Student: How does a binder hold a site that is partly greasy helix and partly polar loop? The bacterial toxin RelE presents both to this nanobody.

The target is MNRIFIELPPFRRYLDDLQEGDDLLKEIQEALLEDPELGDVIPGTGGLRKMRHKGKGKGKSGGYRITYLHRPDVEKVYLIVLYAKNEQENLSEGEKRVLKHLVETLKSEGRRS

The starting nanobody is DVQLVESGGGSVQAGGSLRLSCAASGRSISTYTMAWFRQAPGKEREFVVAIYDSGGLTSYADSVKGRFTISVDNAKDTVYLQMNSLKPEDTAVYYCAAMRLYGPPNEKLLYWGLGTQVTVSS

Predicted structure:
Amino acid sequence: MNRIFIELPPFRRYLDDLQEGDDLLKEIQEALLEDPELGDVIPGTGGLRKMRHKGKGKGKSGGYRITYLHRPDVEKVYLIVLYAKNEQENLSEGEKRVLKHLVETLKSEGRRS
Amino acid sequence: DVQLVESGGGSVQAGGSLRLSCAASGRSISTYTMAWFRQAPGKEREFVVAIYDSGGLTSYADSVKGRFTISVDNAKDTVYLQMNSLKPEDTAVYYCAAMRLYGPPNEKLLYWGLGTQVTVSS
């Protein structure tokens, strides 16, 4: 399976602040290469998915969550946000509407290229 | 904390233009997604436009594409909405929002302004 991984700025910024960021990225990419629909769909976002990942060498409390979009029609995965399991998330209706339009934009740009 | 103050609302005839501003204070907005929503009387608040937290990617509601333009001045922590070719159906209170999907447990991830009225008469 050939996949193109595209890191959006929030994902990149979080990853760059981690000491094991490159290793974590490779682990996430490998998991999504095996099953790009591993994460559950977040309702109301037009197909955004949330997956869990345990970093190598960490216990269960040191896990991560990844928000991403799988575009099978163009073989792309957009890595949108990365955060530690213990951080809070904003899934308010306002945020979901913003995310839904982000997803629509990413789907539209993929069709042009 | 972030405080958002909208300005630039007012009354204009159909076909006219307005420029809304949203000044942020308390914290830099460079890592937030900035958005405009609007709410007409008797209707639910609806999405208008967002500029995602890098300042490069934008999304517009279909009803405003080609007429509205969002921009950000990170040095001033201010978001603008240029509204051209205004129509009576654009009449609403316009709200600025600052949003992050994730963050530390002790931070708010969603801030709303108080809104500014835009009235477009035929």

Tutor: It must cover nonpolar surface while giving buried polar groups hydrogen-bond partners. All structures and changes in binding here are predicted, not measured. Numbering is sequential along each chain, without an antibody scheme. Each round mutates the incumbent, the best nanobody so far, and the contact partners we name belong to RelE.

Student: First come Tyr52 to Phe, Asp53 to Ser and Leu109 to Thr. Tyr52 hydrogen-bonds to the backbone of RelE's Val98 and Leu102, Asp53 forms a salt bridge with Arg13, and Leu109 lies along Gln88 to Asn90. Is this a poorer predicted binder?

Tutor: Yes, poorer. Phe52 still packs but lacks the hydroxyl for those bonds, Ser53 has no stable partner, and Thr109 bonds to Glu95 instead. Any of these could contribute.

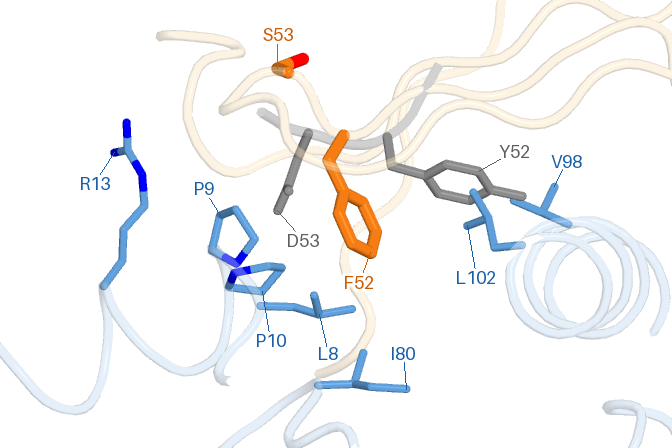
Tyr52 to Phe and Asp53 to Ser near RelE's Pro10, Arg13 and Leu102, with old side chains gray, new ones orange and target residues blue. In every panel, a dashed line is a polar contact in that particular model; the discussion ignores those that don't recur across predictions.

Student: Next, Gly103 to Lys and Asn106 to Phe. Gly103 pairs backbones with Gln88, which Asn106 only grazes. True or false: predicted binding falls.

Tutor: True, steeply. Lys103 gains a salt bridge to Glu89 and Phe106 finds no partner. Backbone bonds to Gln88 and Asn90 disappear, and probably matter more than the new charge pair.

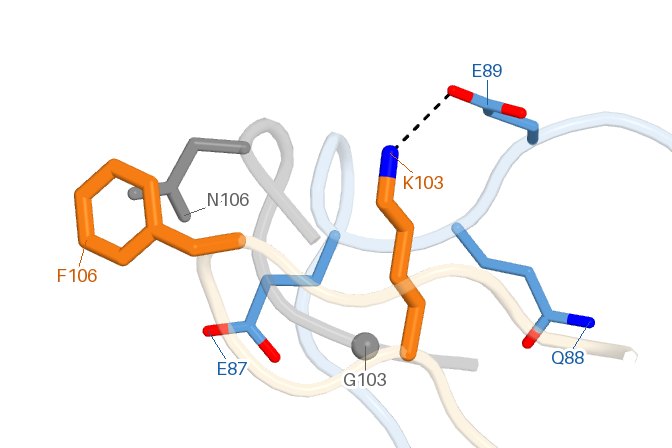
Gly103 to Lys and Asn106 to Phe beside RelE's Glu87, Gln88 and Glu89.

Student: Now Leu101 to Asn and Leu110 to Thr. Leu101 packs against Thr67, Val81, Glu95 and Leu99, while Leu110 brushes Asn90 and Ser92. If I order this, should I expect better or worse binding?

Tutor: Better, and it becomes the incumbent. Asn101 keeps Val81 and a backbone bond to Asn90 while hydrogen-bonding to Glu95. Thr110 bonds to Asn90 and Ser92. Both plausibly satisfy polar groups that leucine cannot.

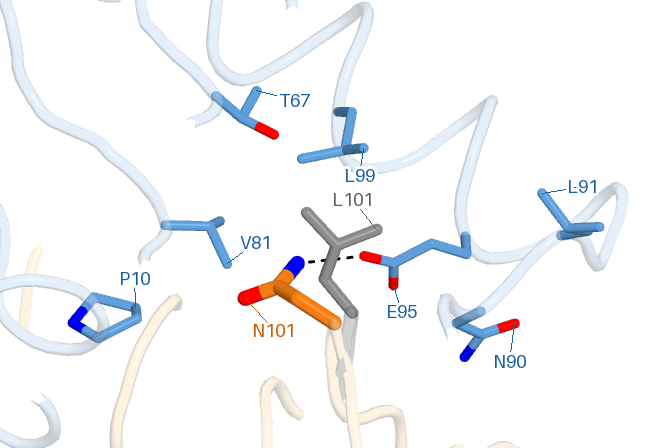
Leu101 to Asn among RelE's Val81, Asn90, Glu95 and Leu99.

Student: Take Leu57 to Ser and Leu109 to Phe. Leu57 rests on Leu102 and Thr105, and Leu109 on Gln88 and Asn90. Is predicted affinity enhanced?

Tutor: No, greatly diminished, with no reliable bound structure. Serine may give up helix packing, or phenylalanine may crowd the loop.

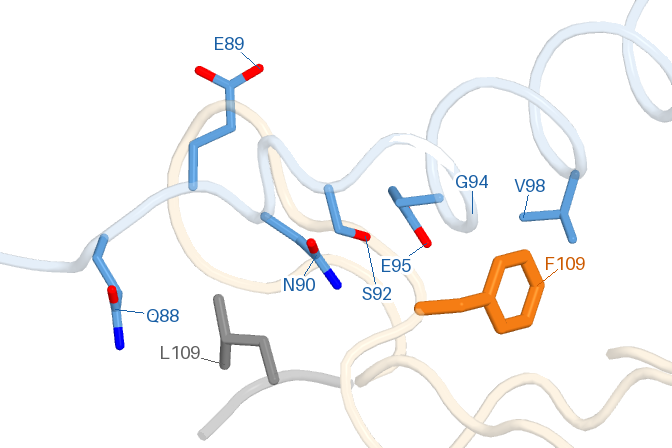
Leu109 to Phe, overlaid on the earlier pose, near RelE's Gln88 and Asn90.

Student: What about Tyr52 to Asp and Pro104 to Asp? Tyr52 grips Val98 and Leu102, and Pro104's backbone bonds to Gln88. A poorer binder in the model?

Tutor: Yes, far poorer, and its placement is uncertain. Aspartate at 52 would put a charge against nonpolar side chains, a likely penalty.

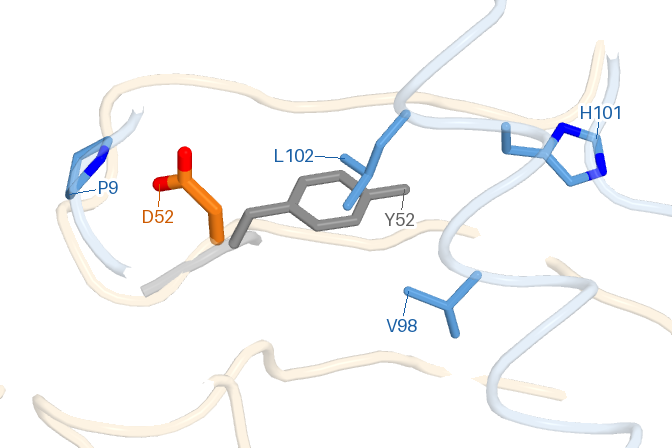
Tyr52 to Asp near RelE's Val98 and Leu102.

Student: Consider Thr31 to Asp, Pro105 to Ala and Thr110 to Leu. These touch Arg13, Gln88, and Asn90 with Ser92, respectively. True or false: the prediction worsens.

Tutor: True, by a lot. Ala105 keeps the backbone bond, but Asp31 hardly reaches Arg13 and Leu110 loses threonine's hydrogen bonds. That suggests the hydroxyl matters, without isolating it.

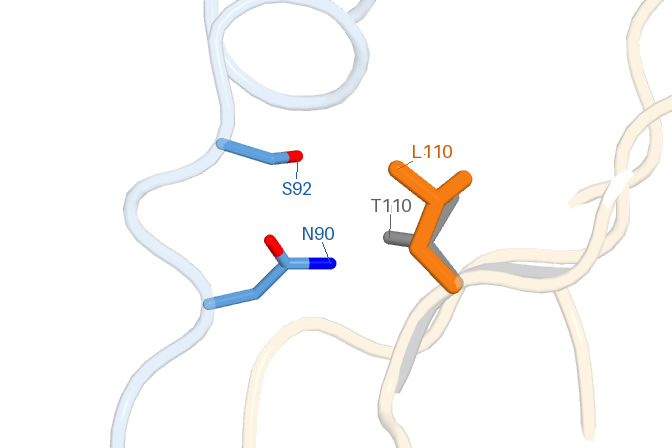
Thr110 to Leu beside RelE's Asn90 and Ser92.

Student: Then Tyr52 to Trp and Tyr102 to Asp. Tyr52 holds the helix at Val98, while Tyr102 packs against Tyr14, Val81, Tyr83 and Glu87. Would an order bring better or worse predicted binding?

Tutor: Much worse, with no convincing complex. Tryptophan cannot reproduce tyrosine's hydroxyl, and aspartate probably suits the largely nonpolar patch badly.

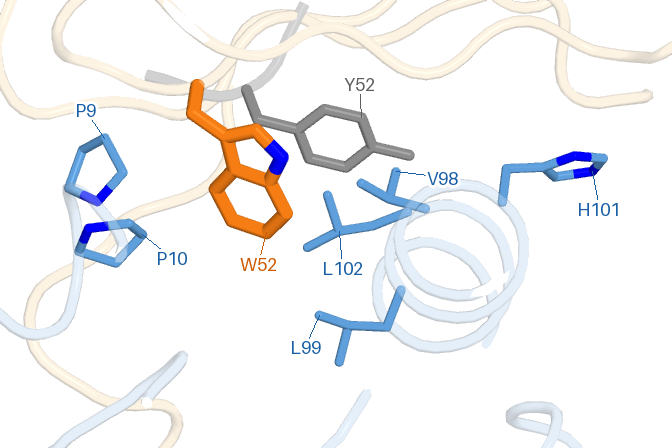
Tyr52 to Trp near RelE's Pro10, Val98 and Leu102.

Student: Suppose Ser59 to Phe and Tyr102 to Leu. Ser59 hydrogen-bonds to Thr105 and the backbone of His101, and Tyr102 covers the Tyr83 patch. Does computed affinity rise?

Tutor: No, it falls sharply, and no pose is dependable. Phenylalanine's side chain cannot make serine's bonds, and leucine may cover too little of the patch.

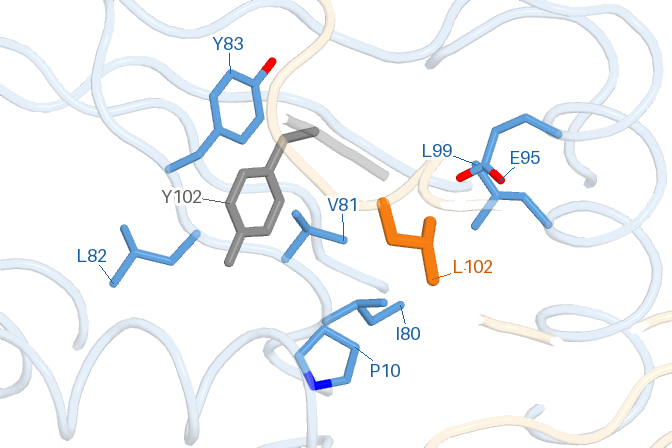
Tyr102 to Leu, overlaid on the earlier pose, near RelE's Val81 and Tyr83.

Student: Next are Asp53 to Leu and Glu107 to Arg. Asp53 touches Pro9, Pro10 and Arg13, and Glu107's backbone bonds to Gln88. Is the predicted binding poorer?

Tutor: Yes. Arg107 keeps that bond, but Leu53 makes no lasting contact, so the salt bridge seems to be surrendered for nothing.

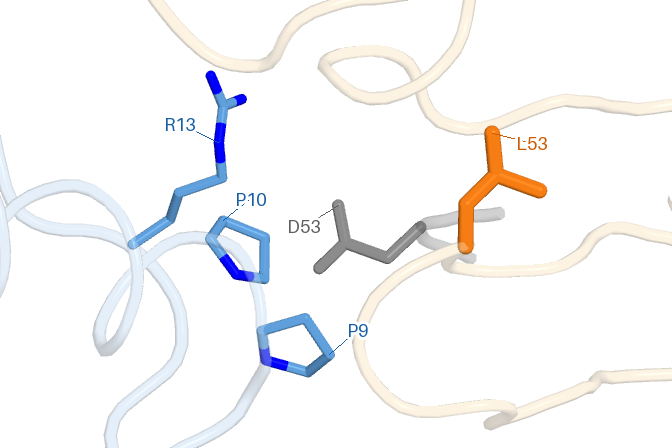
Asp53 to Leu beside RelE's Pro9, Pro10 and Arg13.

Student: Try Pro105 to Thr and Asn106 to Pro. Pro105's backbone bonds to Gln88, which Asn106 just skims. True or false: modelled binding is lost.

Tutor: True, much of it. Thr105 merely brushes Glu87, and Pro106 holds nothing. Moving the rigid proline may reshape CDR3, the nanobody's third binding loop.

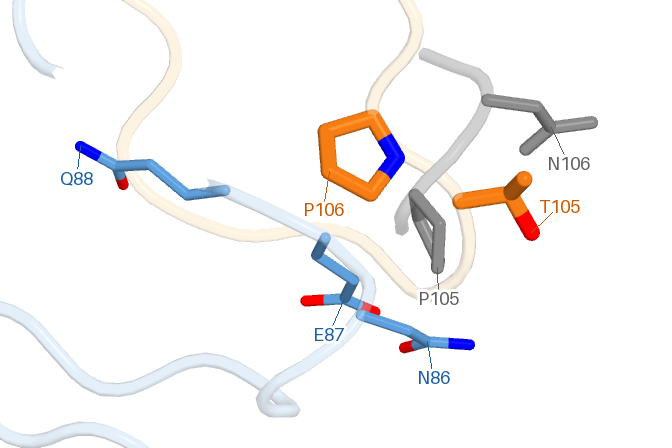
Pro105 to Thr and Asn106 to Pro near RelE's Glu87 and Gln88, with the old binder overlaid on the new pose.

Student: Now Tyr52 to Asp with Tyr102 to Arg, replacing the rings against Val98 and Tyr83. Should I expect better or worse if I order it?

Tutor: Far worse, without a trustworthy pose. Both mutations put charge where rings covered nonpolar surface, which is probably costly.

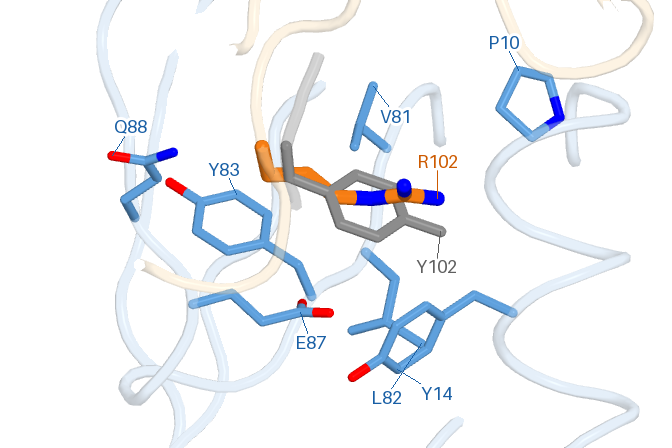
Tyr102 to Arg near RelE's Tyr14, Val81 and Tyr83.

Student: Consider Asn101 to Leu and Gly103 to Val. Asn101 bonds to Asn90 and Glu95, and Gly103 to Gln88. Is affinity predicted to improve?

Tutor: No, it is greatly diminished. Leu101 packs on Pro10 and Leu99, Val103 hardly meets the loop, and those bonds vanish. The turn may need glycine's backbone freedom.

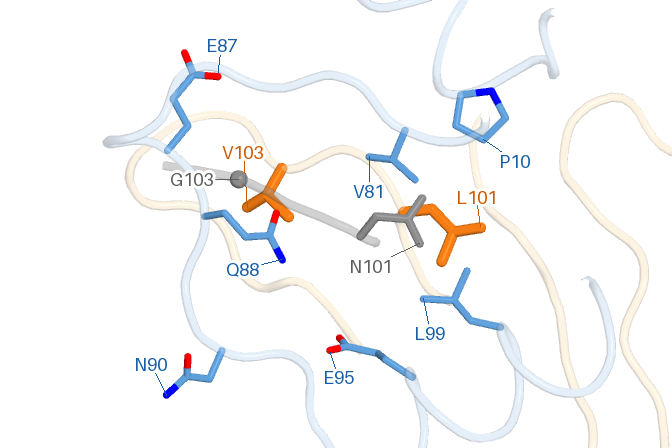
Asn101 to Leu and Gly103 to Val near RelE's Gln88, Asn90 and Glu95.

Student: Take Tyr52 to Lys, Ser59 to Ile and Gly103 to Val. The first two bond to the helix around His101, the glycine to Gln88. A poorer predicted binder?

Tutor: Yes, far poorer, with no credible placement. Helix and loop anchors change together, so the blame cannot be divided.

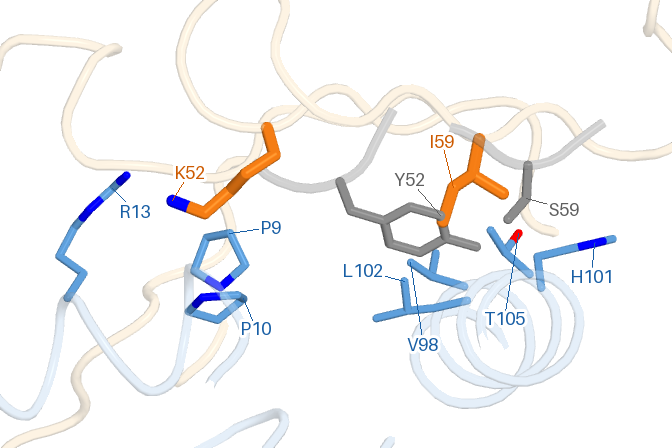
Tyr52 to Lys and Ser59 to Ile near RelE's Val98, His101 and Thr105.

Student: Next, Ser59 to Tyr and Tyr102 to Ile. Ser59 bonds to His101 and Thr105, and Tyr102 spans Tyr14, Val81, Tyr83 and Glu87. True or false: this costs predicted binding.

Tutor: True, heavily. Tyr59 packs on the helix without serine's bonds, and Ile102 retains only Tyr14 and Tyr83. The nanobody's Tyr52 also loses its helix bonds, perhaps displaced by the added bulk.

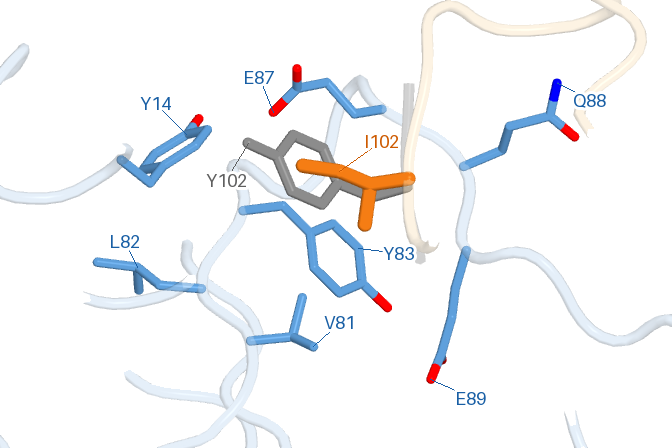
Tyr102 to Ile near RelE's Tyr14, Val81 and Tyr83.

Student: How about Asn101 to Gln and Pro105 to Asp? Asn101 meets Val81, Asn90 and Glu95, and Pro105 meets Gln88. Would I be ordering a better or worse predicted binder?

Tutor: Neither, it is about the same, so the incumbent stays. Gln101 drops the Glu95 bond but keeps the others and adds Leu99, while Asp105 bonds to Gln88's backbone. The exchanges seem to balance.

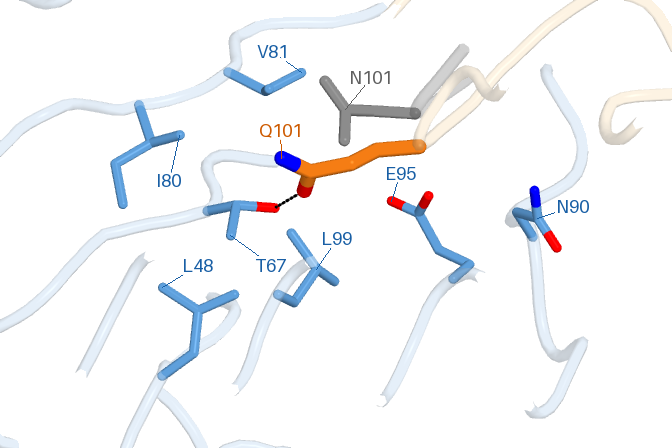
Asn101 to Gln among RelE's Val81, Asn90, Glu95 and Leu99.

Student: Now Ala50 to Ile, Asp53 to Ile and Asn101 to Trp. Ala50 touches Val98, Asp53 pairs with Arg13, and Asn101 bonds to Glu95. Is modelled affinity enhanced?

Tutor: No, much diminished. Ile50 keeps Val98 and Trp101 reaches Ile80, Val81, Leu99 and Leu102, but Ile53 has no steady partner and the nanobody's Tyr52 loses its helix bonds. Extra packing apparently cannot compensate.

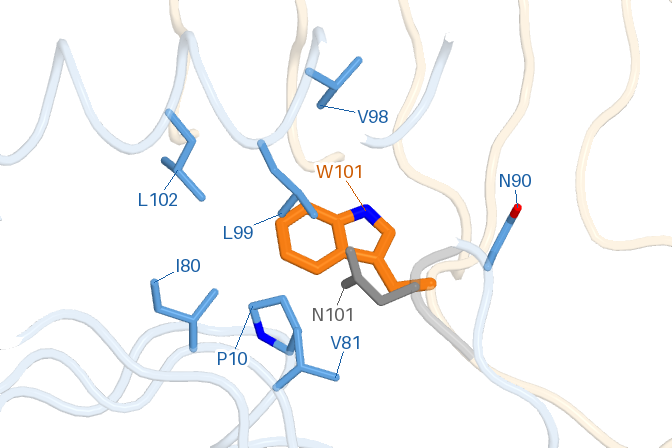
Asn101 to Trp among RelE's Ile80, Val81, Leu99 and Leu102.

Student: Then Met99 to Leu, Asn101 to Leu and Thr110 to Leu. Met99 lies over Gly94, Glu95 and Val98, and the others both bond to Asn90. Is this predicted to be poorer?

Tutor: Yes, far poorer. The nanobody's Leu99 keeps only Val98, and Leu101 and Leu110 lose the Asn90 bonds. The starting design had those two leucines, so shorter reach at 99 may add to the loss.

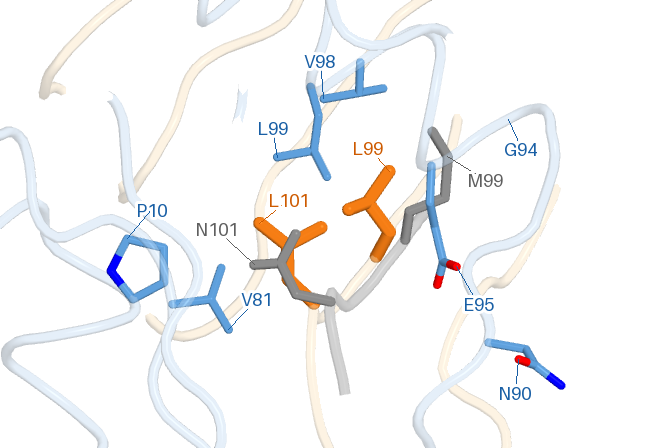
Asn101 to Leu and Met99 to Leu near RelE's Asn90, Glu95 and Val98.

Student: Suppose Ser59 to Tyr, Gly103 to Leu and Thr110 to Leu. They currently bond to His101 and Thr105, to Gln88, and to Asn90 and Ser92. True or false: computed binding suffers.

Tutor: True, severely, and no pose is reliable. Each swaps a small hydrogen-bonding residue for a bulkier one, probably spoiling the close fit.

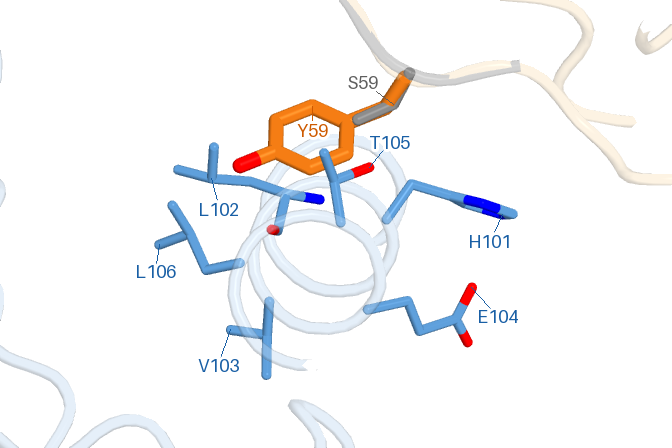
Ser59 to Tyr, overlaid on the earlier pose, near RelE's His101 and Thr105.

Student: Take Asp53 to Trp, Leu57 to Met and Pro104 to Thr. Asp53 meets Pro9, Pro10 and Arg13, Leu57 meets Leu102 and Thr105, and Pro104 bonds to Gln88. If I order it, is the prediction better or worse?

Tutor: Better, making it the incumbent. Trp53 gives up the salt bridge but spreads over Leu8, Pro9, Pro10, Ile80 and Leu102. Met57 packs on Leu102 and Leu106, and Thr104 keeps the backbone bond. The broad ring plausibly reaches surface that leucine and isoleucine missed, though the mutations share the credit.

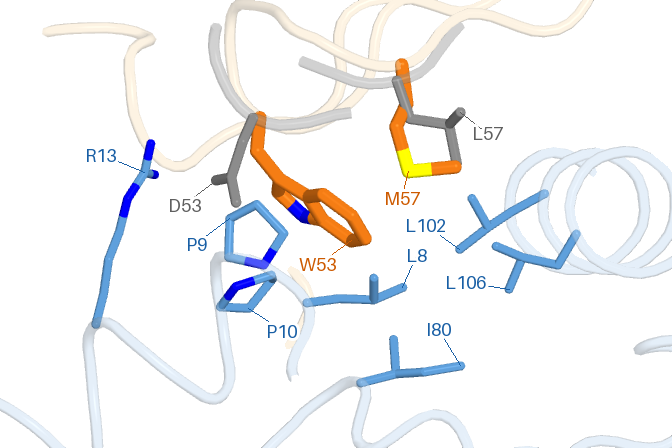
Asp53 to Trp and Leu57 to Met near RelE's Leu8, Pro10, Ile80, Leu102 and Leu106.

Student: Which design is best overall?

Tutor: That one, carrying Trp53, Met57, Asn101, Thr104 and Thr110. It is predicted to bind far better than the start, with a confidently modelled interface.

Its sequence is DVQLVESGGGSVQAGGSLRLSCAASGRSISTYTMAWFRQAPGKEREFVVAIYWSGGMTSYADSVKGRFTISVDNAKDTVYLQMNSLKPEDTAVYYCAAMRNYGTPNEKLTYWGLGTQVTVSS

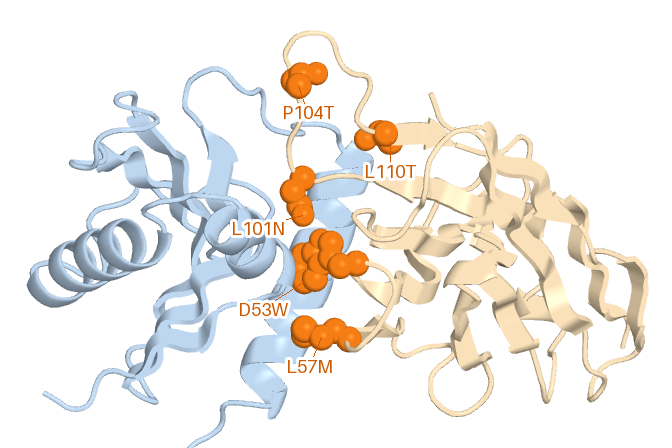
The final complex, with RelE pale blue, the nanobody pale orange and side chains that differ from the start as orange spheres.

Student: So what does RelE want from a binder?

Tutor: Against its helix around Val98 and Leu102, the predictions favor the nanobody's Tyr52 for both ring and hydroxyl, a small polar Ser59, and methionines at 57 and 99. They favor broad aromatics on the neighboring nonpolar patches, Trp53 by RelE's Pro10 and Tyr102 by its Tyr83.

Along RelE's loop from Gln88 to Ser92, they favor preserved backbone pairing, with the nanobody's Gly103, an amide at 101 and a hydroxyl at 110. Positions 104 and 105 tolerate some change. Since mutations always came in groups, each preference is an inference, but the predictions argue against charge at 52 or 102, bulk at 59 or 103, and trading hydrogen bonds to that loop for greasy packing.